Engineer: How does a small protein grip a site where aromatic side chains on strands lie beside loops rich in polar groups? The target is a DUF3788 domain-containing protein from the Terrabacteria group.

Target sequence: MDERLRGKGDFSVEEIMAFSARKDDWIDLEKKLNEDYLLEKIIIKDSPSQGWGINYRVGKNSLCYVHPEKTSLFVAFQITEAKMNEIKPFLSEYAWKVWENRYPCGKGGWMWYRLTDTKQIAELRLLLNNKIKPTKK

Starting minibinder: SDDDDDDDADDEDLFNADEYMGYDDFIVIVDILESEMRDMGLDPEAEENRKLRQLVFQELKKAYKEGILTRPLTRYYFEKFKKELNQ

Predicted starting complex, target first:
Amino acid sequence: MDERLRGKGDFSVEEIMAFSARKDDWIDLEKKLNEDYLLEKIIIKDSPSQGWGINYRVGKNSLCYVHPEKTSLFVAFQITEAKMNEIKPFLSEYAWKVWENRYPCGKGGWMWYRLTDTKQIAELRLLLNNKIKPTKK
Amino acid sequence: SDDDDDDDADDEDLFNADEYMGYDDFIVIVDILESEMRDMGLDPEAEENRKLRQLVFQELKKAYKEGILTRPLTRYYFEKFKKELNQ
Repeated sequence: MDERLRGKGDFSVEEIMAFSARKDDWIDLEKKLNEDYLLEKIIIKDSPSQGWGINYRVGKNSLCYVHPEKTSLFVAFQITEAKMNEIKPFLSEYAWKVWENRYPCGKGGWMWYRLTDTKQIAELRLLLNNKIKPTKK
Repeated sequence: SDDDDDDDADDEDLFNADEYMGYDDFIVIVDILESEMRDMGLDPEAEENRKLRQLVFQELKKAYKEGILTRPLTRYYFEKFKKELNQ
């Protein structure tokens, strides 16, 4: 498993994002999600299993949780089976494997999606847009 | 008008209220589950363990909500479902 940001200090959003070599991908993802939603960011402080991260919210709903790793971004989110099935033809083999390995919850489950390639930003955006429809038209 | 906004956002709210758990609670459960799997020599990421892992996870969610989730209880469910899946 790749290294995560740890420590008891008070890291800023910028410092949290800078921990990952994928900071530029994270900035691009965030820019695109701000085009789609009125986002709110909440810092997730160091936790025993996950480390520091950012929770992105749309109104009262969580869109996703992003934890920087040294070489990747770990993105966690819940999504329903119905919503996954709506976009099934457009998903990569990797995304489908993440879905098959999900932790089941209600009528769907938790996806643990690792962004390791800039090309995955478009796919992650598709997944998140189908979880919560864009609020900006 | 709002008629064009009859989309999945309302369904997602219902699922969040009824069917989803908070991230912190989810991570506590998964940390216990995957730690126990590794102690039992079961790879959490291996395809052959997927069904077993998912079945046990469902029971651990219930145990967590009842305040009784422990490592021994987790092992009990792994042993129980492992037998059921193998006959």

Analyst: It has to cover the rings while giving nearby polar groups suitable partners. All structures and binding effects here come from computation, not measurement.

Engineer: The first step is Tyr20→Arg/Glu34→Tyr/Arg50→Gln. Binder Tyr20 rests on target Gln78, Glu34 hydrogen-bonds to target Tyr103, and Arg50 pairs with target Glu100 and bonds to Asn101.

Analyst: Predicted binding is reduced. Arg20 finds no partner, Tyr34 moves to target Ser49, and Gln50 keeps only Asn101. Losing the salt bridge and the Tyr103 bond may both matter. The starting sequence remains the working design.

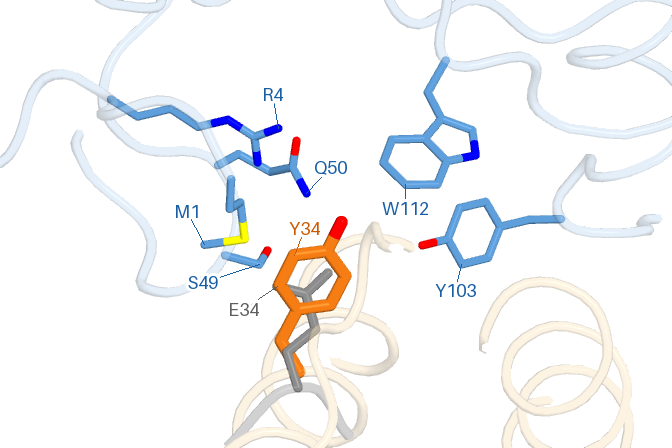
Glu34→Tyr near target Ser49 and Tyr103, with the old binder overlaid on the new pose: old side chain gray, new orange, target residues blue. Throughout, dashed lines are the polar contacts of just the one model drawn; the description keeps to bonds found in a majority of the models.

Engineer: What about Tyr23→Ser/Gln58→Phe/Lys61→Tyr? Tyr23, in the first helix, lies against target Tyr65, Ala76 and Trp110 and hydrogen-bonds to His67. In the second helix, Gln58 grazes target Pro104, and Lys61 bonds to its backbone.

Analyst: This scores far below the working design. No reliable pose emerges, so new contacts cannot be read. Removing so well surrounded a ring is a plausible cause, though not an isolated one.

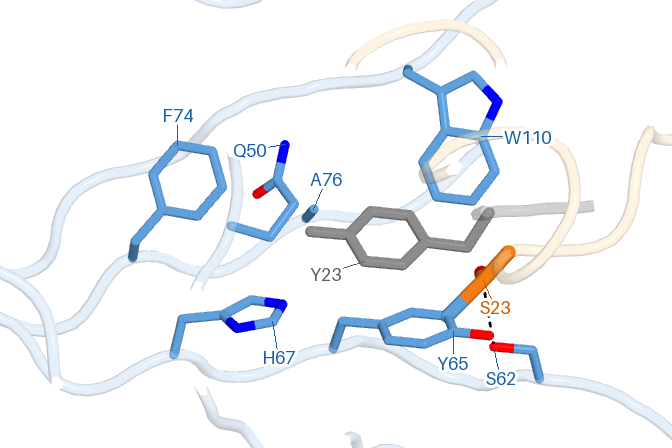
Tyr23→Ser with target Tyr65, His67 and Trp110.

Engineer: And Phe15→Leu/Val30→Lys/Tyr77→Lys? Loop residue Phe15 touches target Thr80, first-helix Val30 meets target Tyr103 and Trp112, and third-helix Tyr77 has no lasting contact.

Analyst: The modelled interaction gets stronger, and all three are kept. Leu15 and Lys77 sit clear of the target, Lys30 meets the same rings, and binder Ile27 now reaches Trp112. Lysine's long chain and positive tip may suit aromatic faces, but the credit is shared.

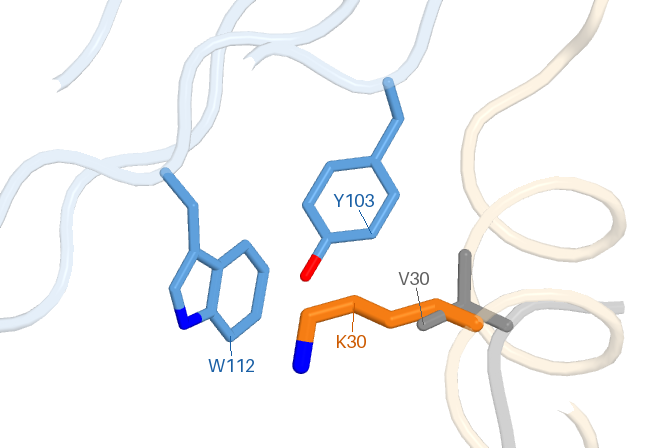
Val30→Lys beside target Tyr103 and Trp112.

Engineer: Asp25→Gln/Glu84→Ile changes residues in the first and third helices, neither in steady contact with the target.

Analyst: It is predicted to be advantageous and joins the working design. The new residues also make no contact, but the pose moves: binder Met21 settles on target Trp110, while Lys61 loses its bond to target Pro104. The contacts offer no clear explanation.

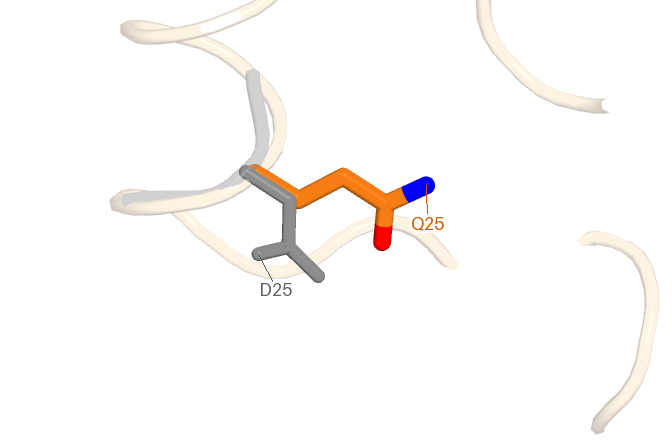
Asp25→Gln, with no target residue near enough to draw.

Engineer: What of Asp11→Gly/Glu19→Asp/Tyr23→Phe? In the binder loop, Asp11 brushes target Asn61 and Glu19 meets target Gly106. Tyr23 still bonds to target His67.

Analyst: That is predicted to diminish binding. Gly11 loses touch and Asp19 stays on Gly106. Phe23 fits against target Tyr65, Ala76 and Trp110 but has no hydroxyl for His67, which may be the cost.

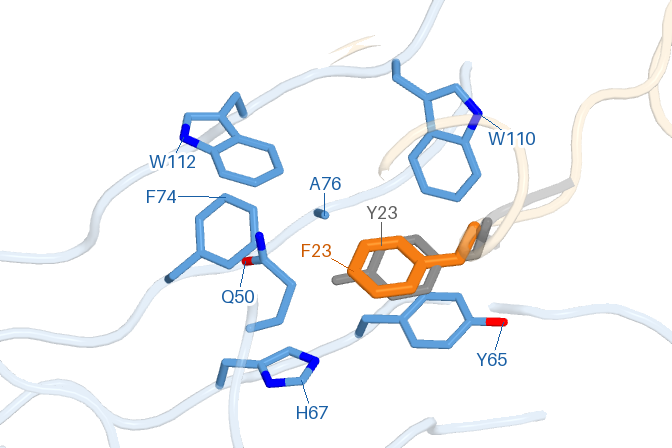
Tyr23→Phe among target Tyr65, His67, Ala76 and Trp110.

Engineer: Next is Asp11→Ser/Phe57→Met/Gln58→Gly. Asp11 skims target Asn61, second-helix Phe57 covers target Tyr103 and Pro104, and Gln58 leans on Pro104.

Analyst: The modelled interaction gets much weaker. Met57 keeps only Tyr103, and Ser11 and Gly58 have no partners. Both substitutions in the helix give up Pro104, which probably hurts, and glycine may also loosen the helix.

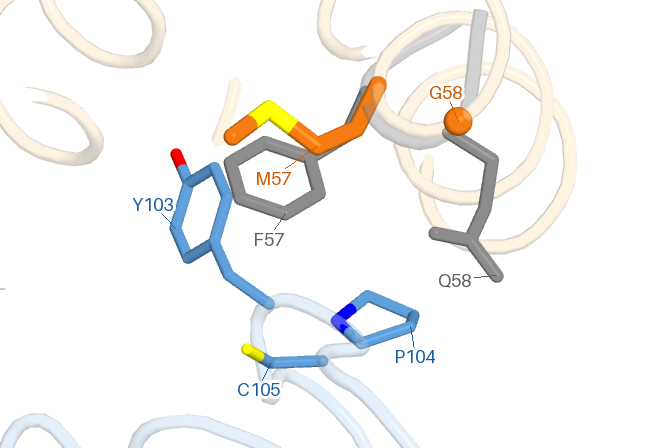
Phe57→Met/Gln58→Gly beside target Tyr103, Pro104 and Cys105.

Engineer: How about Asn16→Asp/Gly22→Ala/Phe57→Trp? Loop residue Asn16 is now free of the target, Gly22 grazes target Trp110, and Phe57 spans target Tyr103 and Pro104.

Analyst: It scores below the working design. Contacts at binder positions 16 and 22 are unchanged, and Trp57 even adds a bond to the Pro104 backbone. However, binder Glu34 and Gln58 lose packing contacts, so the bulkier ring may displace its neighbors.

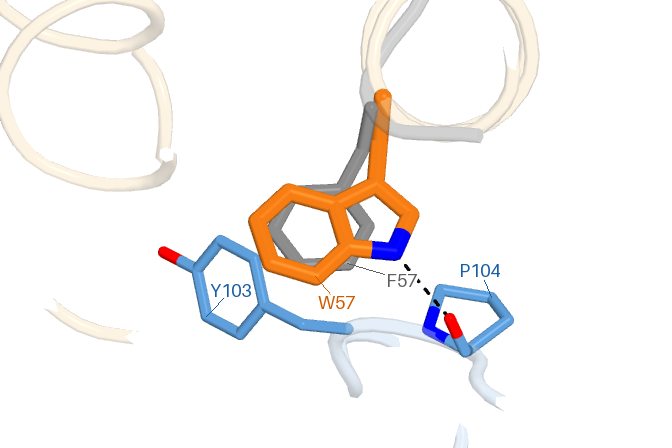
Phe57→Trp against target Tyr103 and Pro104.

Engineer: Take Tyr20→Ile/Ile27→Thr/Arg53→Leu. Tyr20 just reaches target Gln78, and Ile27 touches target Gln50 and Trp112. Second-helix Arg53 lies on target Tyr103 and bonds to the backbone of Asn101 and Arg102.

Analyst: Predicted binding is sharply reduced. Ile20 loses contact, Thr27 gives up Trp112, and Leu53 keeps only Tyr103. Leucine cannot donate side-chain hydrogen bonds to backbone carbonyls, a likely part of the loss.

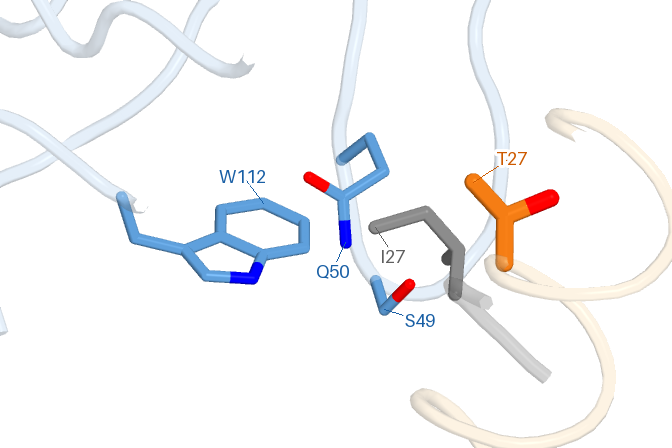
Ile27→Thr near target Ser49, Gln50 and Trp112.

Engineer: And Tyr23→Phe/Gln58→Arg? Tyr23 bonds to target His67, and Gln58 rests on target Pro104.

Analyst: The pair is predicted to be damaging. Arg58 stays on Pro104, and Phe23 packs among the target's rings without the His67 bond. Suspicion falls on the hydroxyl again, although the pose also changes and binder Arg53 loses its bond to target Arg102.

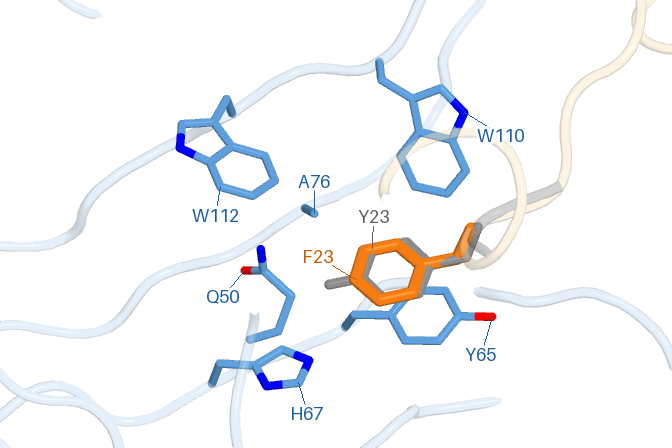
Tyr23→Phe near target Tyr65, His67 and Trp110.

Engineer: What about Tyr23→Phe/Lys65→Arg? Tyr23 has the same partners, and binder Lys65, in the second helix, has none on the target.

Analyst: The modelled interaction gets weaker. Arg65 stays clear, and Phe23 retains target Tyr65 and Trp110. The His67 bond is the only contact lost, which strengthens the case for the hydroxyl.

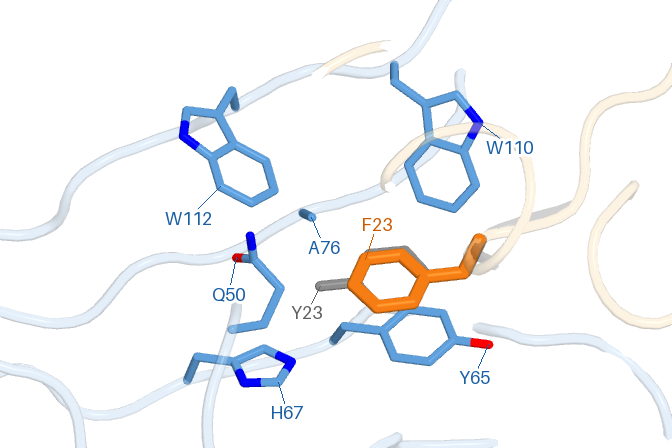
Tyr23→Phe with target Tyr65, His67 and Trp110.

Engineer: Then Tyr23→Phe/Tyr64→Lys? This pairs the residue bonded to target His67 with a second-helix tyrosine that makes no steady target contact.

Analyst: It scores far below the working design. Phe23 touches His67 without bonding, Lys64 reaches nothing, and binder Met21 slips off target Trp110 as the pose moves. The larger drop suggests Tyr64 may support the binder's own fold.

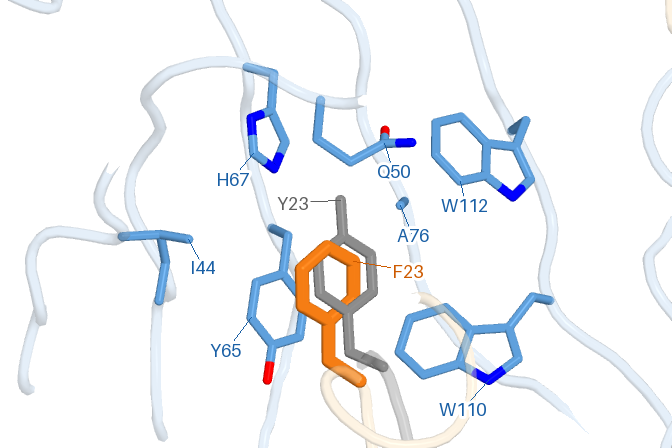
Tyr23→Phe beside target Tyr65, His67 and Trp110.

Engineer: Now Ala9→Gly/Ala17→Pro/Gln58→Arg. Both loop alanines are free of the target, while Gln58 lies on target Pro104.

Analyst: This is predicted to boost binding, and all three enter the working design. Arg58 keeps Pro104 and bonds to the backbone of target Gly106, and binder Asp10 meets target Lys83. Gly9 and Pro17 make no contact but may reshape the loop. Arg58 lacks that bond when paired with Phe23, so its contribution may depend on context.

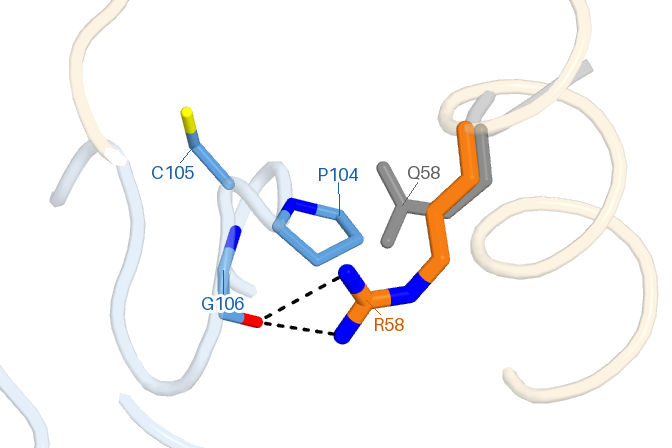
Gln58→Arg beside target Pro104, Cys105 and Gly106.

Engineer: What does Asp18→Glu/Arg50→Asp do? Loop residue Asp18 brushes target Cys105 and Gly106. Second-helix Arg50 forms a salt bridge with target Glu100 and bonds to Asn101.

Analyst: Predicted binding is greatly reduced. Glu18 loses contact, and Asp50 keeps Asn101 but not Glu100. An acid near an acid probably repels, and the earlier glutamine also forfeits this bridge.

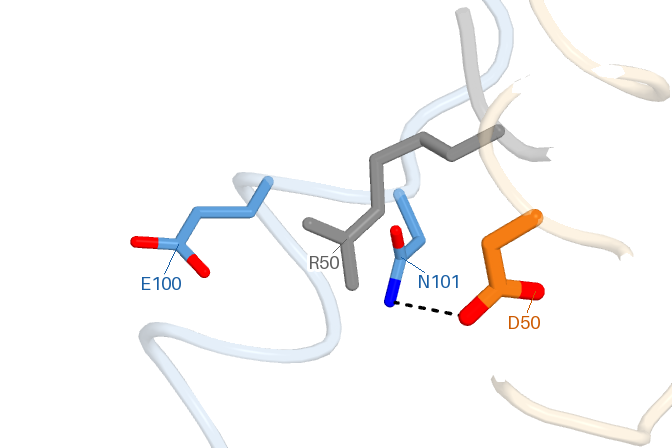
Arg50→Asp near target Glu100 and Asn101.

Engineer: And Leu14→Phe/Arg53→Glu? Leu14, in the loop, skims target Asn61. Arg53 holds the backbone of target Asn101 and Arg102 and lies on Tyr103.

Analyst: It is predicted to diminish binding. Phe14 gains target Gln78, Ile79 and Thr80, but Glu53 only grazes Tyr103. Like leucine, glutamate cannot donate to those carbonyls, which may outweigh the added packing.

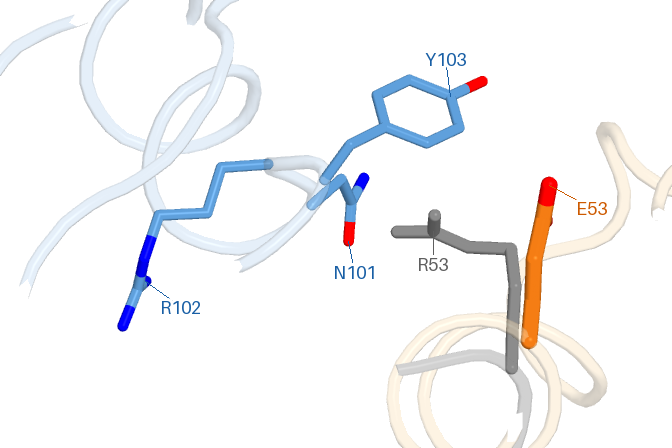
Arg53→Glu beside target Asn101, Arg102 and Tyr103.

Engineer: Consider Met21→Phe/Gln54→Glu. Loop residue Met21 makes backbone hydrogen bonds with target Gln78 and Trp110 and nestles against Cys105 and Trp110. Second-helix Gln54 bonds to the backbone of target Glu100 and Arg102 and touches Pro104.

Analyst: This is predicted to be very damaging. Phe21 hardly reaches Gln78 and Trp110, and Glu54 keeps only Pro104. A rigid ring may not fit where methionine bends, and glutamate lacks glutamine's amide donor. Either could explain it.

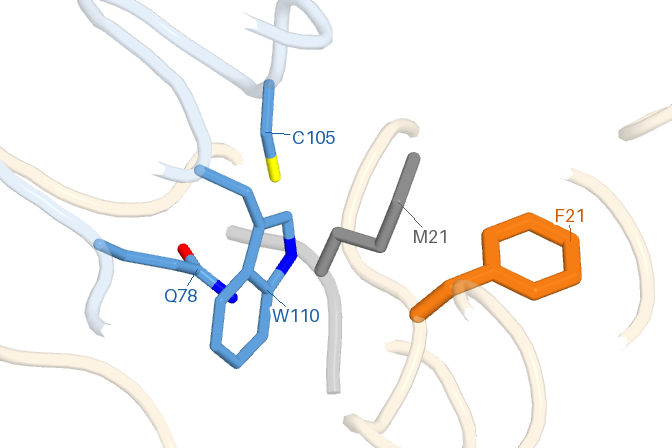
Met21→Phe near target Gln78, Cys105 and Trp110.

Engineer: What about reverting with Leu15→Phe/Lys30→Val? Leu15 has no steady partner, and Lys30 lies on target Tyr103 and Trp112.

Analyst: The modelled interaction gets much weaker. Phe15 makes no contact and Val30 touches both rings, yet the pose changes and binder Met21 loses target Trp110. That supports Leu15 and Lys30 as a pair without separating them.

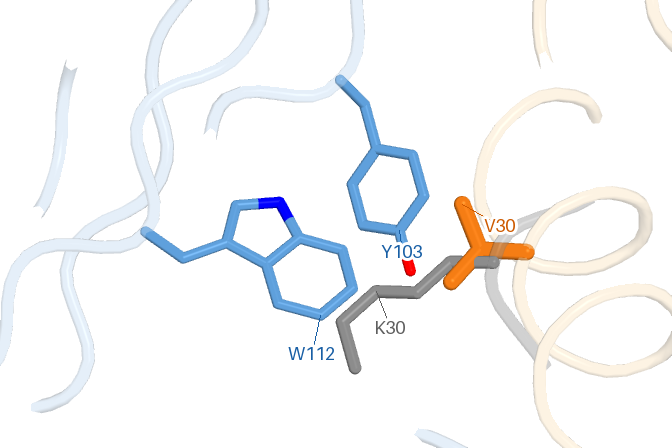
Lys30→Val beside target Tyr103 and Trp112.

Engineer: And Lys30→Val/Arg53→Lys/Arg58→Gln? Lys30 covers target Tyr103 and Trp112, Arg53 bonds to the backbone of target Asn101 and Arg102, and Arg58 to that of Gly106.

Analyst: It scores far below the working design. Val30 keeps both rings, Lys53 loses Arg102, and Gln58 just brushes target Pro104. Binder Met21 also loses its backbone bonds. Arginine's broad, hydrogen-rich tip may bridge carbonyls better than lysine does, though no single substitution can be blamed.

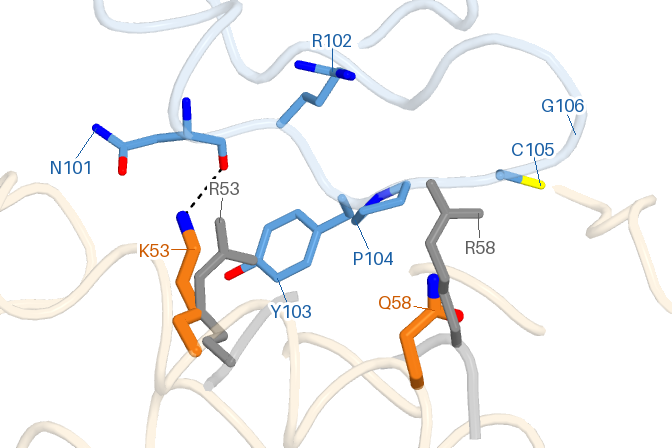
Arg53→Lys/Arg58→Gln along the target loop from Asn101 to Gly106.

Engineer: Which design comes out best?

Analyst: The one carrying Ala9→Gly/Phe15→Leu/Ala17→Pro/Asp25→Gln/Val30→Lys/Gln58→Arg/Tyr77→Lys/Glu84→Ile. Its predicted binding is far above the start's, with a confidently modelled interface.

Final sequence: SDDDDDDDGDDEDLLNPDEYMGYDQFIVIKDILESEMRDMGLDPEAEENRKLRQLVFRELKKAYKEGILTRPLTRYKFEKFKKILNQ

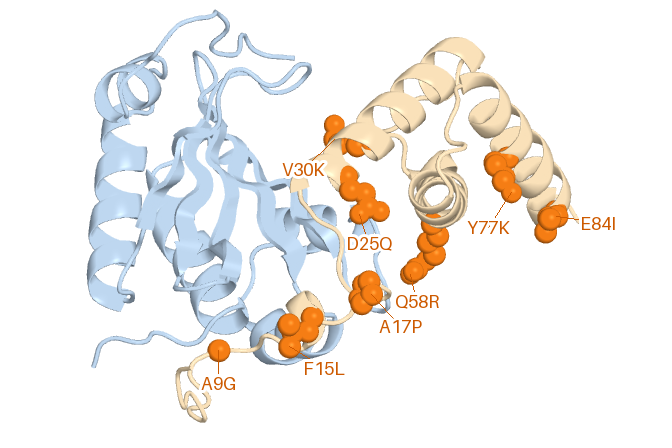
The final complex, target pale blue and binder pale orange, with side chains that differ from the start as orange spheres.

Engineer: So what does this target want from a binder?

Analyst: The predictions favor covering its aromatic patch while donating hydrogen bonds to its loop. On the patch, they favor flexible Met21 against target Trp110, and Tyr23 with its hydroxyl available to target His67. Binder Phe26, never varied, joins Ile27 and Lys30 over target Trp112, while Glu34 bonds to target Tyr103.

Along the loop, they favor positive Arg50 opposite target Glu100, the donors Arg53, Gln54 and Arg58 facing the backbone, and Phe57 across target Tyr103 and Pro104. They disfavor acids at binder positions 50, 53 and 54, loss of the hydroxyl at 23, a ring at 21, and methionine or tryptophan at 57. Since every step combines substitutions, each of these preferences remains an inference.